# Side-chain choices for a minibinder against an Arcicella DUF4296 protein

The helical site on the DUF4296 domain-containing protein from Arcicella posed a problem of mixed chemistry. Aromatic and aliphatic side chains lay among acids, bases and amides, so a binder had to cover nonpolar surface while leaving polar groups with partners or access to water.

Target sequence: MRLIILLLATLLIACGSEDKPANLIEQDKMSKILADVHEAEARVNNMHLGGQDSSLLAYQRLRWKIMKQHQTDTATFRVSLKYYVTHPPAFKSMYEDVKIILENRRKAVQTVKPKVAKSDTLKKAPASQSIKQP

Starting binder sequence: GPSDEEIAERAAAVYQFLVQAQAANPNGGDDFGPMAEILDVAAEHFDTLEKLDKFFNGLIKLAKKDKNDDLLKFIKRQKKRLMKKKKEEDEENQ

Here is the predicted structure of the unmutated complex.
Amino acid sequence: MRLIILLLATLLIACGSEDKPANLIEQDKMSKILADVHEAEARVNNMHLGGQDSSLLAYQRLRWKIMKQHQTDTATFRVSLKYYVTHPPAFKSMYEDVKIILENRRKAVQTVKPKVAKSDTLKKAPASQSIKQP
Amino acid sequence: GPSDEEIAERAAAVYQFLVQAQAANPNGGDDFGPMAEILDVAAEHFDTLEKLDKFFNGLIKLAKKDKNDDLLKFIKRQKKRLMKKKKEEDEENQ
Repeated sequence: MRLIILLLATLLIACGSEDKPANLIEQDKMSKILADVHEAEARVNNMHLGGQDSSLLAYQRLRWKIMKQHQTDTATFRVSLKYYVTHPPAFKSMYEDVKIILENRRKAVQTVKPKVAKSDTLKKAPASQSIKQP
Repeated sequence: GPSDEEIAERAAAVYQFLVQAQAANPNGGDDFGPMAEILDVAAEHFDTLEKLDKFFNGLIKLAKKDKNDDLLKFIKRQKKRLMKKKKEEDEENQ
């Protein structure tokens, strides 16, 4: 009897209301935010700033802008990320979307049909993944 | 707390994230950014140092299997940092 009660208490922790935050960022929005975050890190690394402290500050600033653009904040993003990481099926599904988003952004750079080029397929478009600001 | 099977499942999912993050930014691997943040968040869920160690050893095993030396170095550095952080937090709460 006591082991059953302890097991039920453990299950409640795993399935309780704290397990899903009230302000959970849903999968579609979370995937877009994470894609933007990955691109922001790449942009900071390409700035070749003079130290890791400068790079951290630049990344945090871009990260804050990404949160604002998606009408959320760092605390809500972090709580949502914790939910996904602790629920592997949801995490896998969400990150498959991130992968698809990043792949589509890269393909759009490679396959854009520019309106100004002599041969439309020869002129690379604006490299929207490398120039696109989150 | 999570079972050994759940720990292994989370390690596999997080490892896939790390591989994709590395592909998205080959010059990444700083102690900030999405790779470090995912590990920070994953680490907060484990209730004991033993479970956190199993999680990281799962990641290390996968990186060794793939012969991904850069990711292996990153994971080992984060393991050292986060195991120390949890040990200090556990001591403060005692």

The 94-residue minibinder met the site with helix 1, helix 2 and the loop between them. Each candidate was made from the current lead, meaning the best design so far, and compared with it. All structures and binding changes were computational predictions, not measurements.

## N25L

In the starting design, binder loop residue N25 lay against target E41 and A42. What N25L produced was essentially unaltered predicted binding. The leucine touched target H38 and E41, while helix 1 gained some contacts and lost others. These exchanges may have cancelled out, and the substitution was not kept.

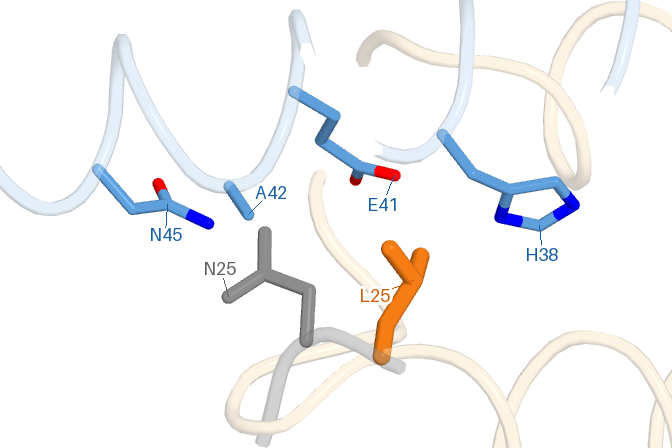
N25L is shown with the old side chain in gray, the new one in orange, and target H38, E41, A42 and N45 in blue. Only one of the repeated predictions is pictured each time, with dashes for its possible hydrogen bonds; the text follows the consensus of the predictions, so the two can differ.

## V41W

On binder helix 2, V41 nestled against target R78, L81 and K82. Judged against the current lead, V41W greatly diminished predicted binding. The tryptophan met target K82 and T86 instead, and binder I38 lost contact with target F91. The indole was probably too large for the space that valine occupied.

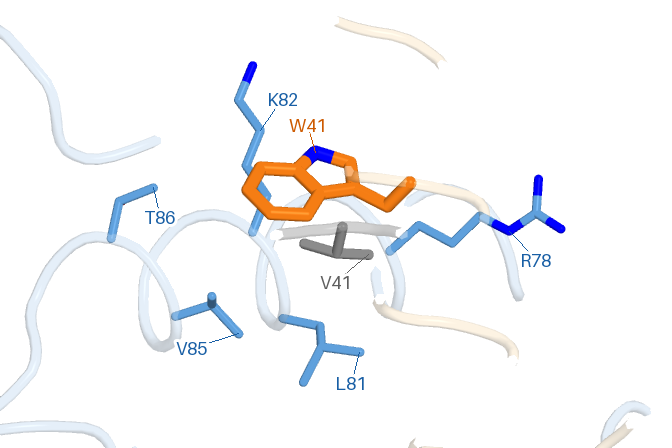
V41W is shown beside target R78, L81, K82, V85 and T86.

## G33T

Binder G33, at the end of the loop, only grazed target E41 and Y59. With G33T made, the binder was expected to bind far worse. Threonine rested against target E41, but binder Q20 and N25 lost contact with target K99 and A42, respectively. A branched side chain may have strained the turn into helix 2.

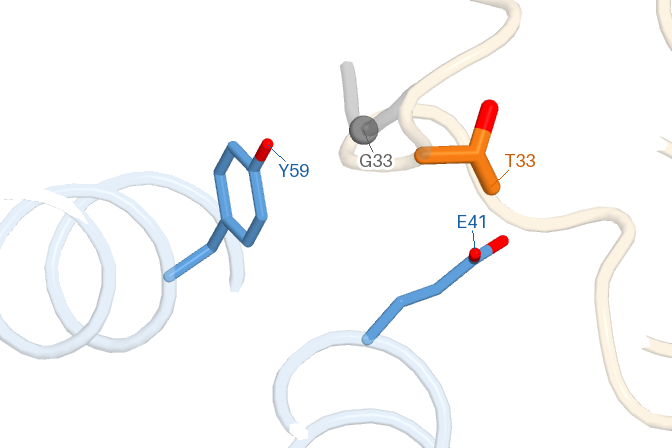
G33T is shown with target E41 and Y59.

## G33R

The next candidate put a long, positively charged side chain on the same lightly engaged glycine. What G33R produced in the model was much weaker binding. Arginine hydrogen-bonded to target Q52, including its backbone, and touched target L56. However, binder F32 lost target Q52, and the backbone hydrogen bond from binder N27 to target N45 disappeared, suggesting a costly loop rearrangement.

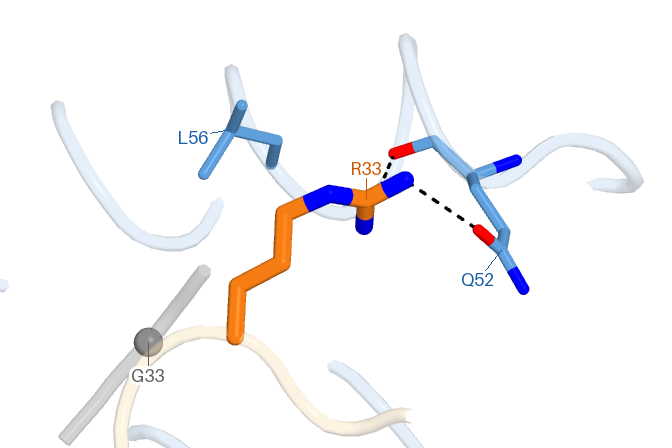
G33R is shown near target Q52 and L56, with the old binder laid onto the new pose.

## G33M

G33M placed a flexible, uncharged chain where the binder's glycine had skimmed target E41 and Y59. Compared with the current lead, it sharply reduced computed binding. Methionine contacted target E41, while binder F32 came away from target Y59. Neither branching nor charge therefore seemed necessary to upset this turn.

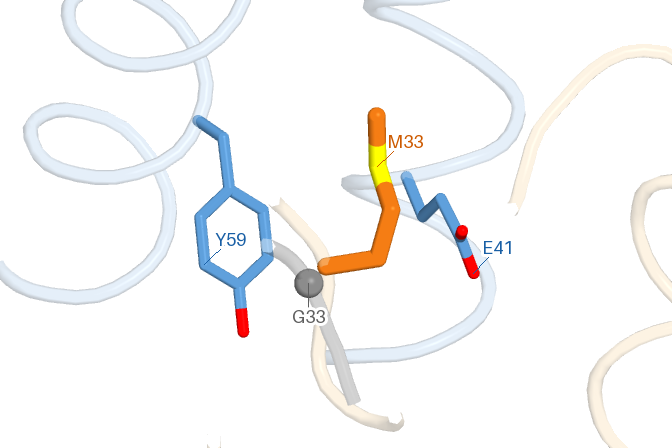
G33M is shown beside target E41 and Y59.

## G33A

G33A added just a methyl group to that glycine near target E41 and Y59. With this substitution, the binder was predicted to bind far worse. Alanine touched target Y59 and formed a backbone hydrogen bond with target E41, but loop contacts with target N45 and Q52 were lost. Since every replacement tried fared badly, the loop probably depended on a backbone shape or close fit that glycine best allowed.

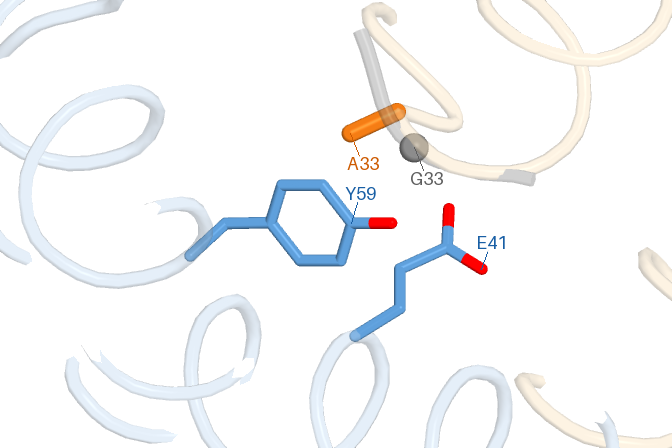
G33A is shown next to target E41 and Y59.

## E37N

Binder E37, on helix 2, formed a salt bridge with target R63. What E37N produced was much weaker predicted binding. The shorter, neutral asparagine scarcely reached the arginine, and the loop's contacts also shifted. Losing the charge pair was the likeliest cause, and a new backbone hydrogen bond between binder M35 and target E41 did not appear to compensate.

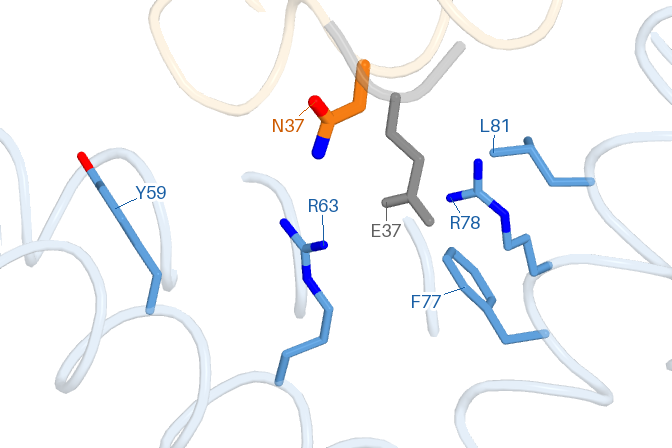
E37N is shown among target Y59, R63, F77, R78 and L81.

## F32V

In the binder loop, F32 spread across target Q52, S55, L56 and Y59. Judged against the current lead, still the starting design, F32V conferred greatly diminished binding in the model. Of that patch, valine reached only L56. The broad phenyl ring apparently covered surface that a short, branched side chain could not.

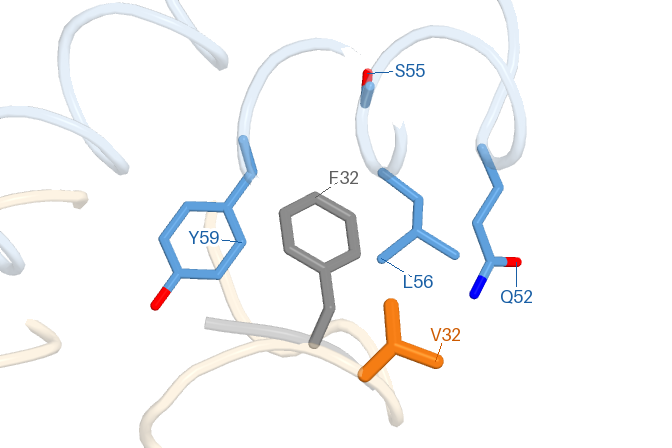
F32V is shown against target Q52, S55, L56 and Y59.

## R10M

On binder helix 1, R10 lay against target T86 and P88 and hydrogen-bonded to the T86 backbone. Once R10M was made, the binder was predicted to bind far better, and this candidate became the current lead. Methionine still touched target T86, without the hydrogen bond, while binder A13 and A42 gained contacts with target K92 and V85, respectively. A neutral chain may have been easier than arginine to bury beside this largely nonpolar patch.

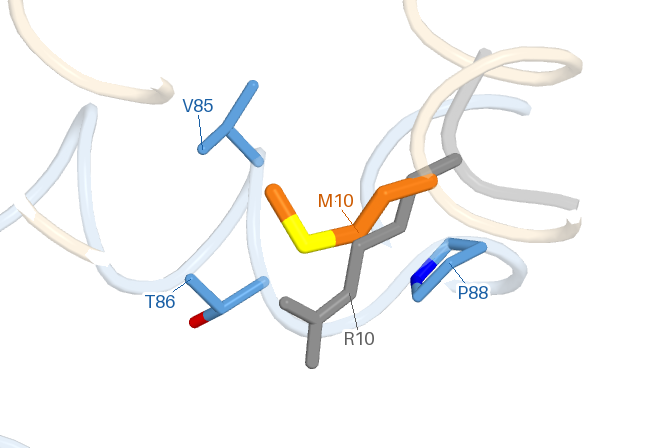
R10M is shown with target V85, T86 and P88.

## D30N

In the R10M lead, binder loop residue D30 hydrogen-bonded to target N45 and made a backbone hydrogen bond with target E41, whose negative charge lay close to its own. What D30N produced was about the same predicted binding. Asparagine kept those bonds and replaced the like-charge pairing with a hydrogen bond to target E41. The contacts did not explain why this brought no gain, and the aspartate stayed.

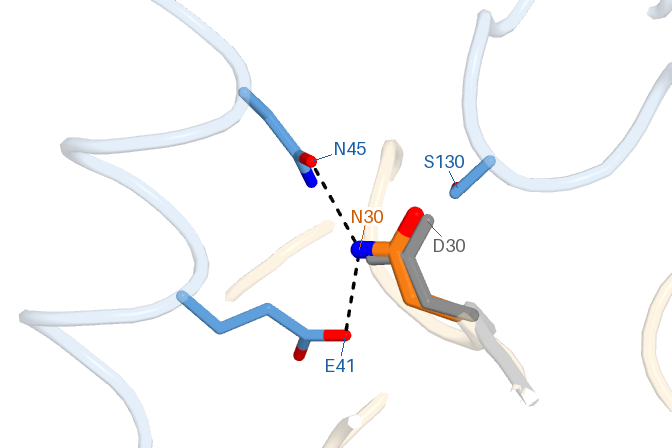
D30N is shown near target E41 and N45, with the old binder laid onto the new pose.

## F17Y

Binder F17, on helix 1, rested against target F91 and Y95. Relative to the current lead, F17Y conferred no appreciable change in computed binding. Tyrosine retained those contacts and hydrogen-bonded to target H38, but binder N27 and D30 lost interactions with target N45. Those losses may have offset the new bond, and the substitution was set aside.

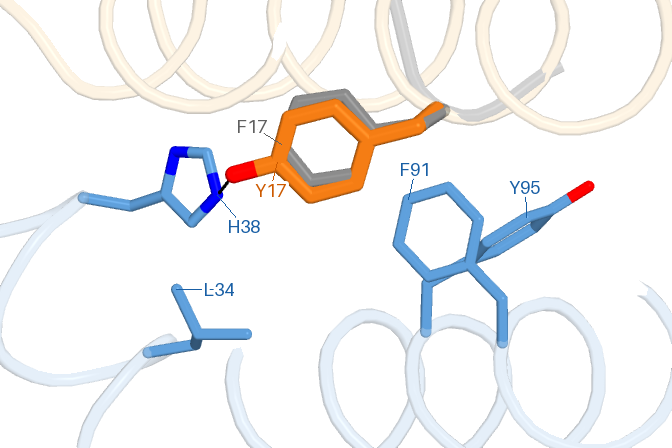
F17Y is shown among target L34, H38, F91 and Y95.

## G28R

Binder loop residue G28 made only glancing contact with target E41 and N45. With G28R in place, the binder was expected to bind worse. Arginine formed a salt bridge with target E41, yet binder N27 and D30 lost interactions with target N45, and binder A42 left target V85. The new charge pair probably did not repay the disturbance to the loop.

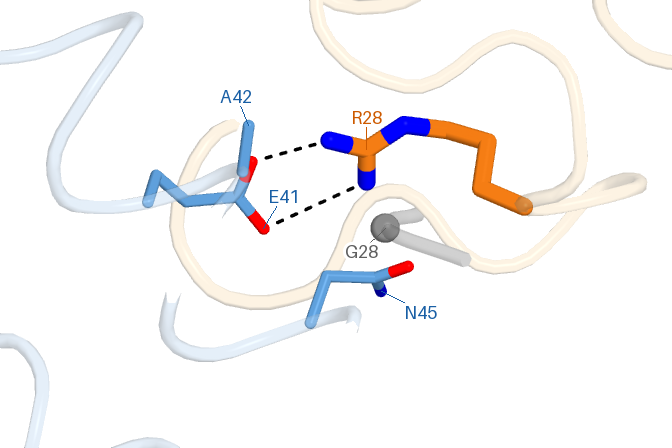
G28R is shown near target E41, A42 and N45, with the old binder laid onto the new pose.

## F17A

F17A removed the helix 1 ring that lay against target F91 and Y95. What it produced was tighter predicted binding, making R10M/F17A the current lead. Alanine still touched both aromatics, binder Q16 and Q20 gained hydrogen bonds to target E96, and binder I38 reached target Y95, although some packing on target V85 was lost. With tyrosine no better than phenylalanine, a reasonable inference was that less bulk let helix 1 settle more favorably.

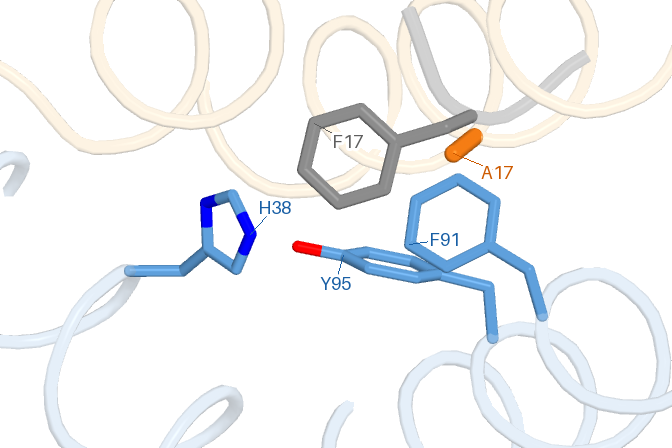
F17A is shown beside target H38, F91 and Y95.

## V41A

In the new lead, V41 on binder helix 2 contacted target R78, L81, K82 and V85. Judged against that lead, V41A left modelled binding about the same and was not adopted. Alanine retained target L81 and K82, while the salt bridge from binder E44 to target K82 became a simple contact. The position seemed to tolerate trimming much better than the bulk of tryptophan.

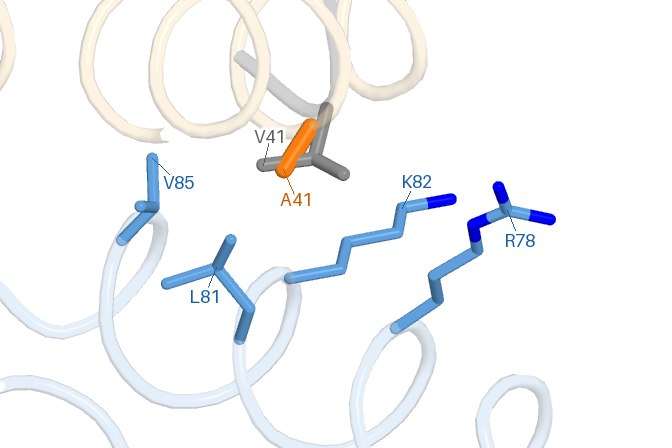
V41A is shown with target R78, L81, K82 and V85.

## G29Y

Binder loop residue G29 made a backbone hydrogen bond with target E41. With G29Y made, the binder was predicted to bind about equally well, so the lead stood. Tyrosine lost that bond and hardly met the glutamate, while binder Q20 gained contact with target Y95. The ring probably stayed largely outside the interface.

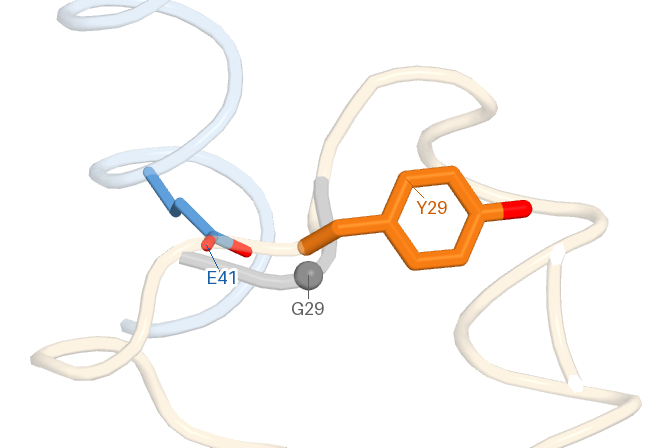
G29Y is shown near target E41.

## N25D

In the current lead, binder loop residue N25 touched target A42 and hydrogen-bonded to target N45. What N25D produced was practically unchanged computed binding, and it was not kept. Aspartate still touched target A42 but lost the hydrogen bond and brought its charge near target E41. A restored backbone hydrogen bond between binder N27 and target N45 may have balanced this.

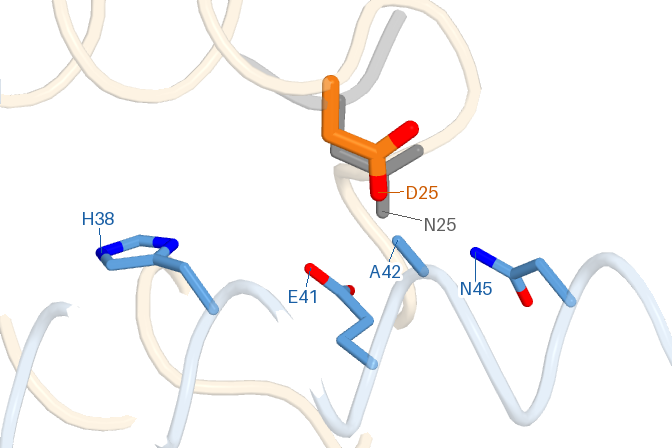
N25D is shown among target H38, E41, A42 and N45.

## H45N

On binder helix 2, H45 leaned against target T86. Compared with the current lead, H45N conferred no clear change in predicted binding, and histidine was retained. The asparagine touched target K82 and T86, while binder Q16 lost its hydrogen bond to target E96. This edge of the interface did not appear to need the imidazole specifically.

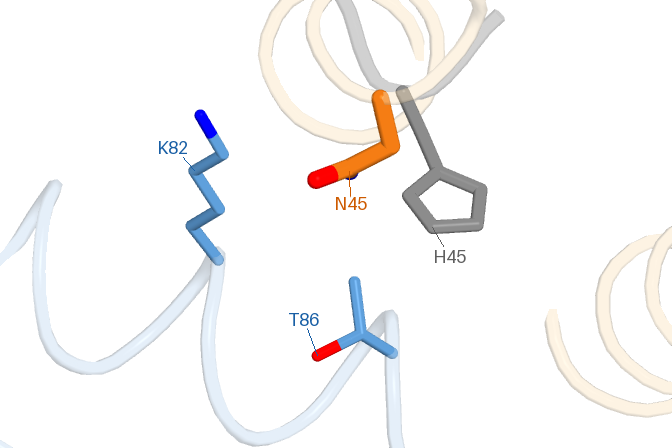
H45N is shown beside target K82 and T86.

## Q16N

Binder Q16, on helix 1, lay against target K92 and hydrogen-bonded to target E96. With Q16N, the binder was expected to bind about as well as before, leaving the lead in place. The shorter amide lost the hydrogen bond and only brushed target K92 and Y95. That bond probably contributed little, as is common where water can compete.

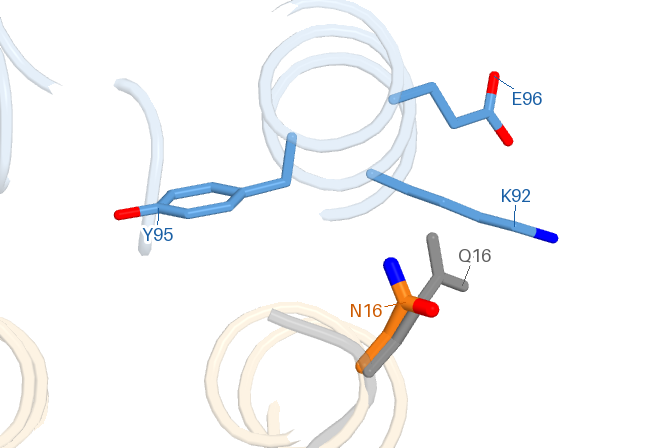
Q16N is shown with target K92, Y95 and E96.

## P34Y

At the start of binder helix 2, P34 sat among target V37, H38, E41 and Y59. What P34Y produced was weaker predicted binding. Tyrosine extended to target L34, L81 and Y95, hydrogen-bonding to the last, and made a backbone hydrogen bond with target E41. It lost target Y59, however, and binder Q16 and Q20 lost their bonds to target E96. The large ring may have shifted the binder, or proline may have been shaping the start of the helix.

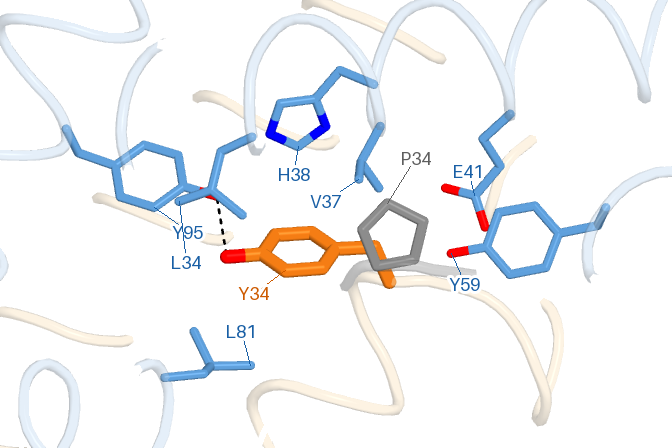
P34Y is shown among target L34, V37, H38, E41, Y59, L81 and Y95.

## R10M/F17A and the target's preferences

The best design carried R10M/F17A. It ranked far above the start in predicted binding, and its interface was modelled with confidence.

Final binder sequence: GPSDEEIAEMAAAVYQALVQAQAANPNGGDDFGPMAEILDVAAEHFDTLEKLDKFFNGLIKLAKKDKNDDLLKFIKRQKKRLMKKKKEEDEENQ

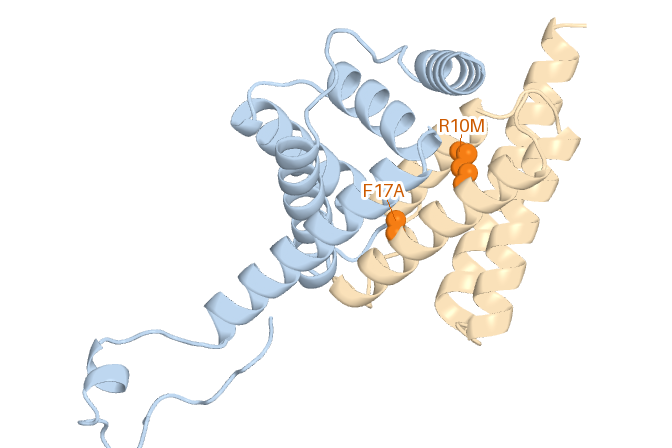
The whole final complex is shown with the target in pale blue, the binder in pale orange, and the side chains changed by R10M/F17A as orange spheres.

On binder helix 1, the predictions favored methionine over arginine at position 10, next to target V85 in the final model. They also favored alanine over an aromatic ring at position 17, facing target F91 and Y95.

Through the loop and into helix 2, they favored a broad aromatic at binder position 32 against target Q52, S55, L56 and Y59, followed by glycine at 33 and proline at 34. They preferred glutamate at binder position 37, paired with target R63, and a small nonpolar side chain at 41. Binder I38 added nonpolar packing and binder E44 paired with target R78 and K82, though neither was varied. Binder positions 16, 25, 29, 30 and 45 accepted the substitutions tried without a predicted gain.

The predictions argued against replacing binder G33, shrinking F32, exchanging E37 for a short amide, or placing arginine at 28, tyrosine at 34 or tryptophan at 41. Added hydrogen bonds and salt bridges were no guarantee of improvement. Overall, the predictions favored modest nonpolar side chains at positions 10 and 17, with the loop's shape and the charge pairing to target R63 preserved.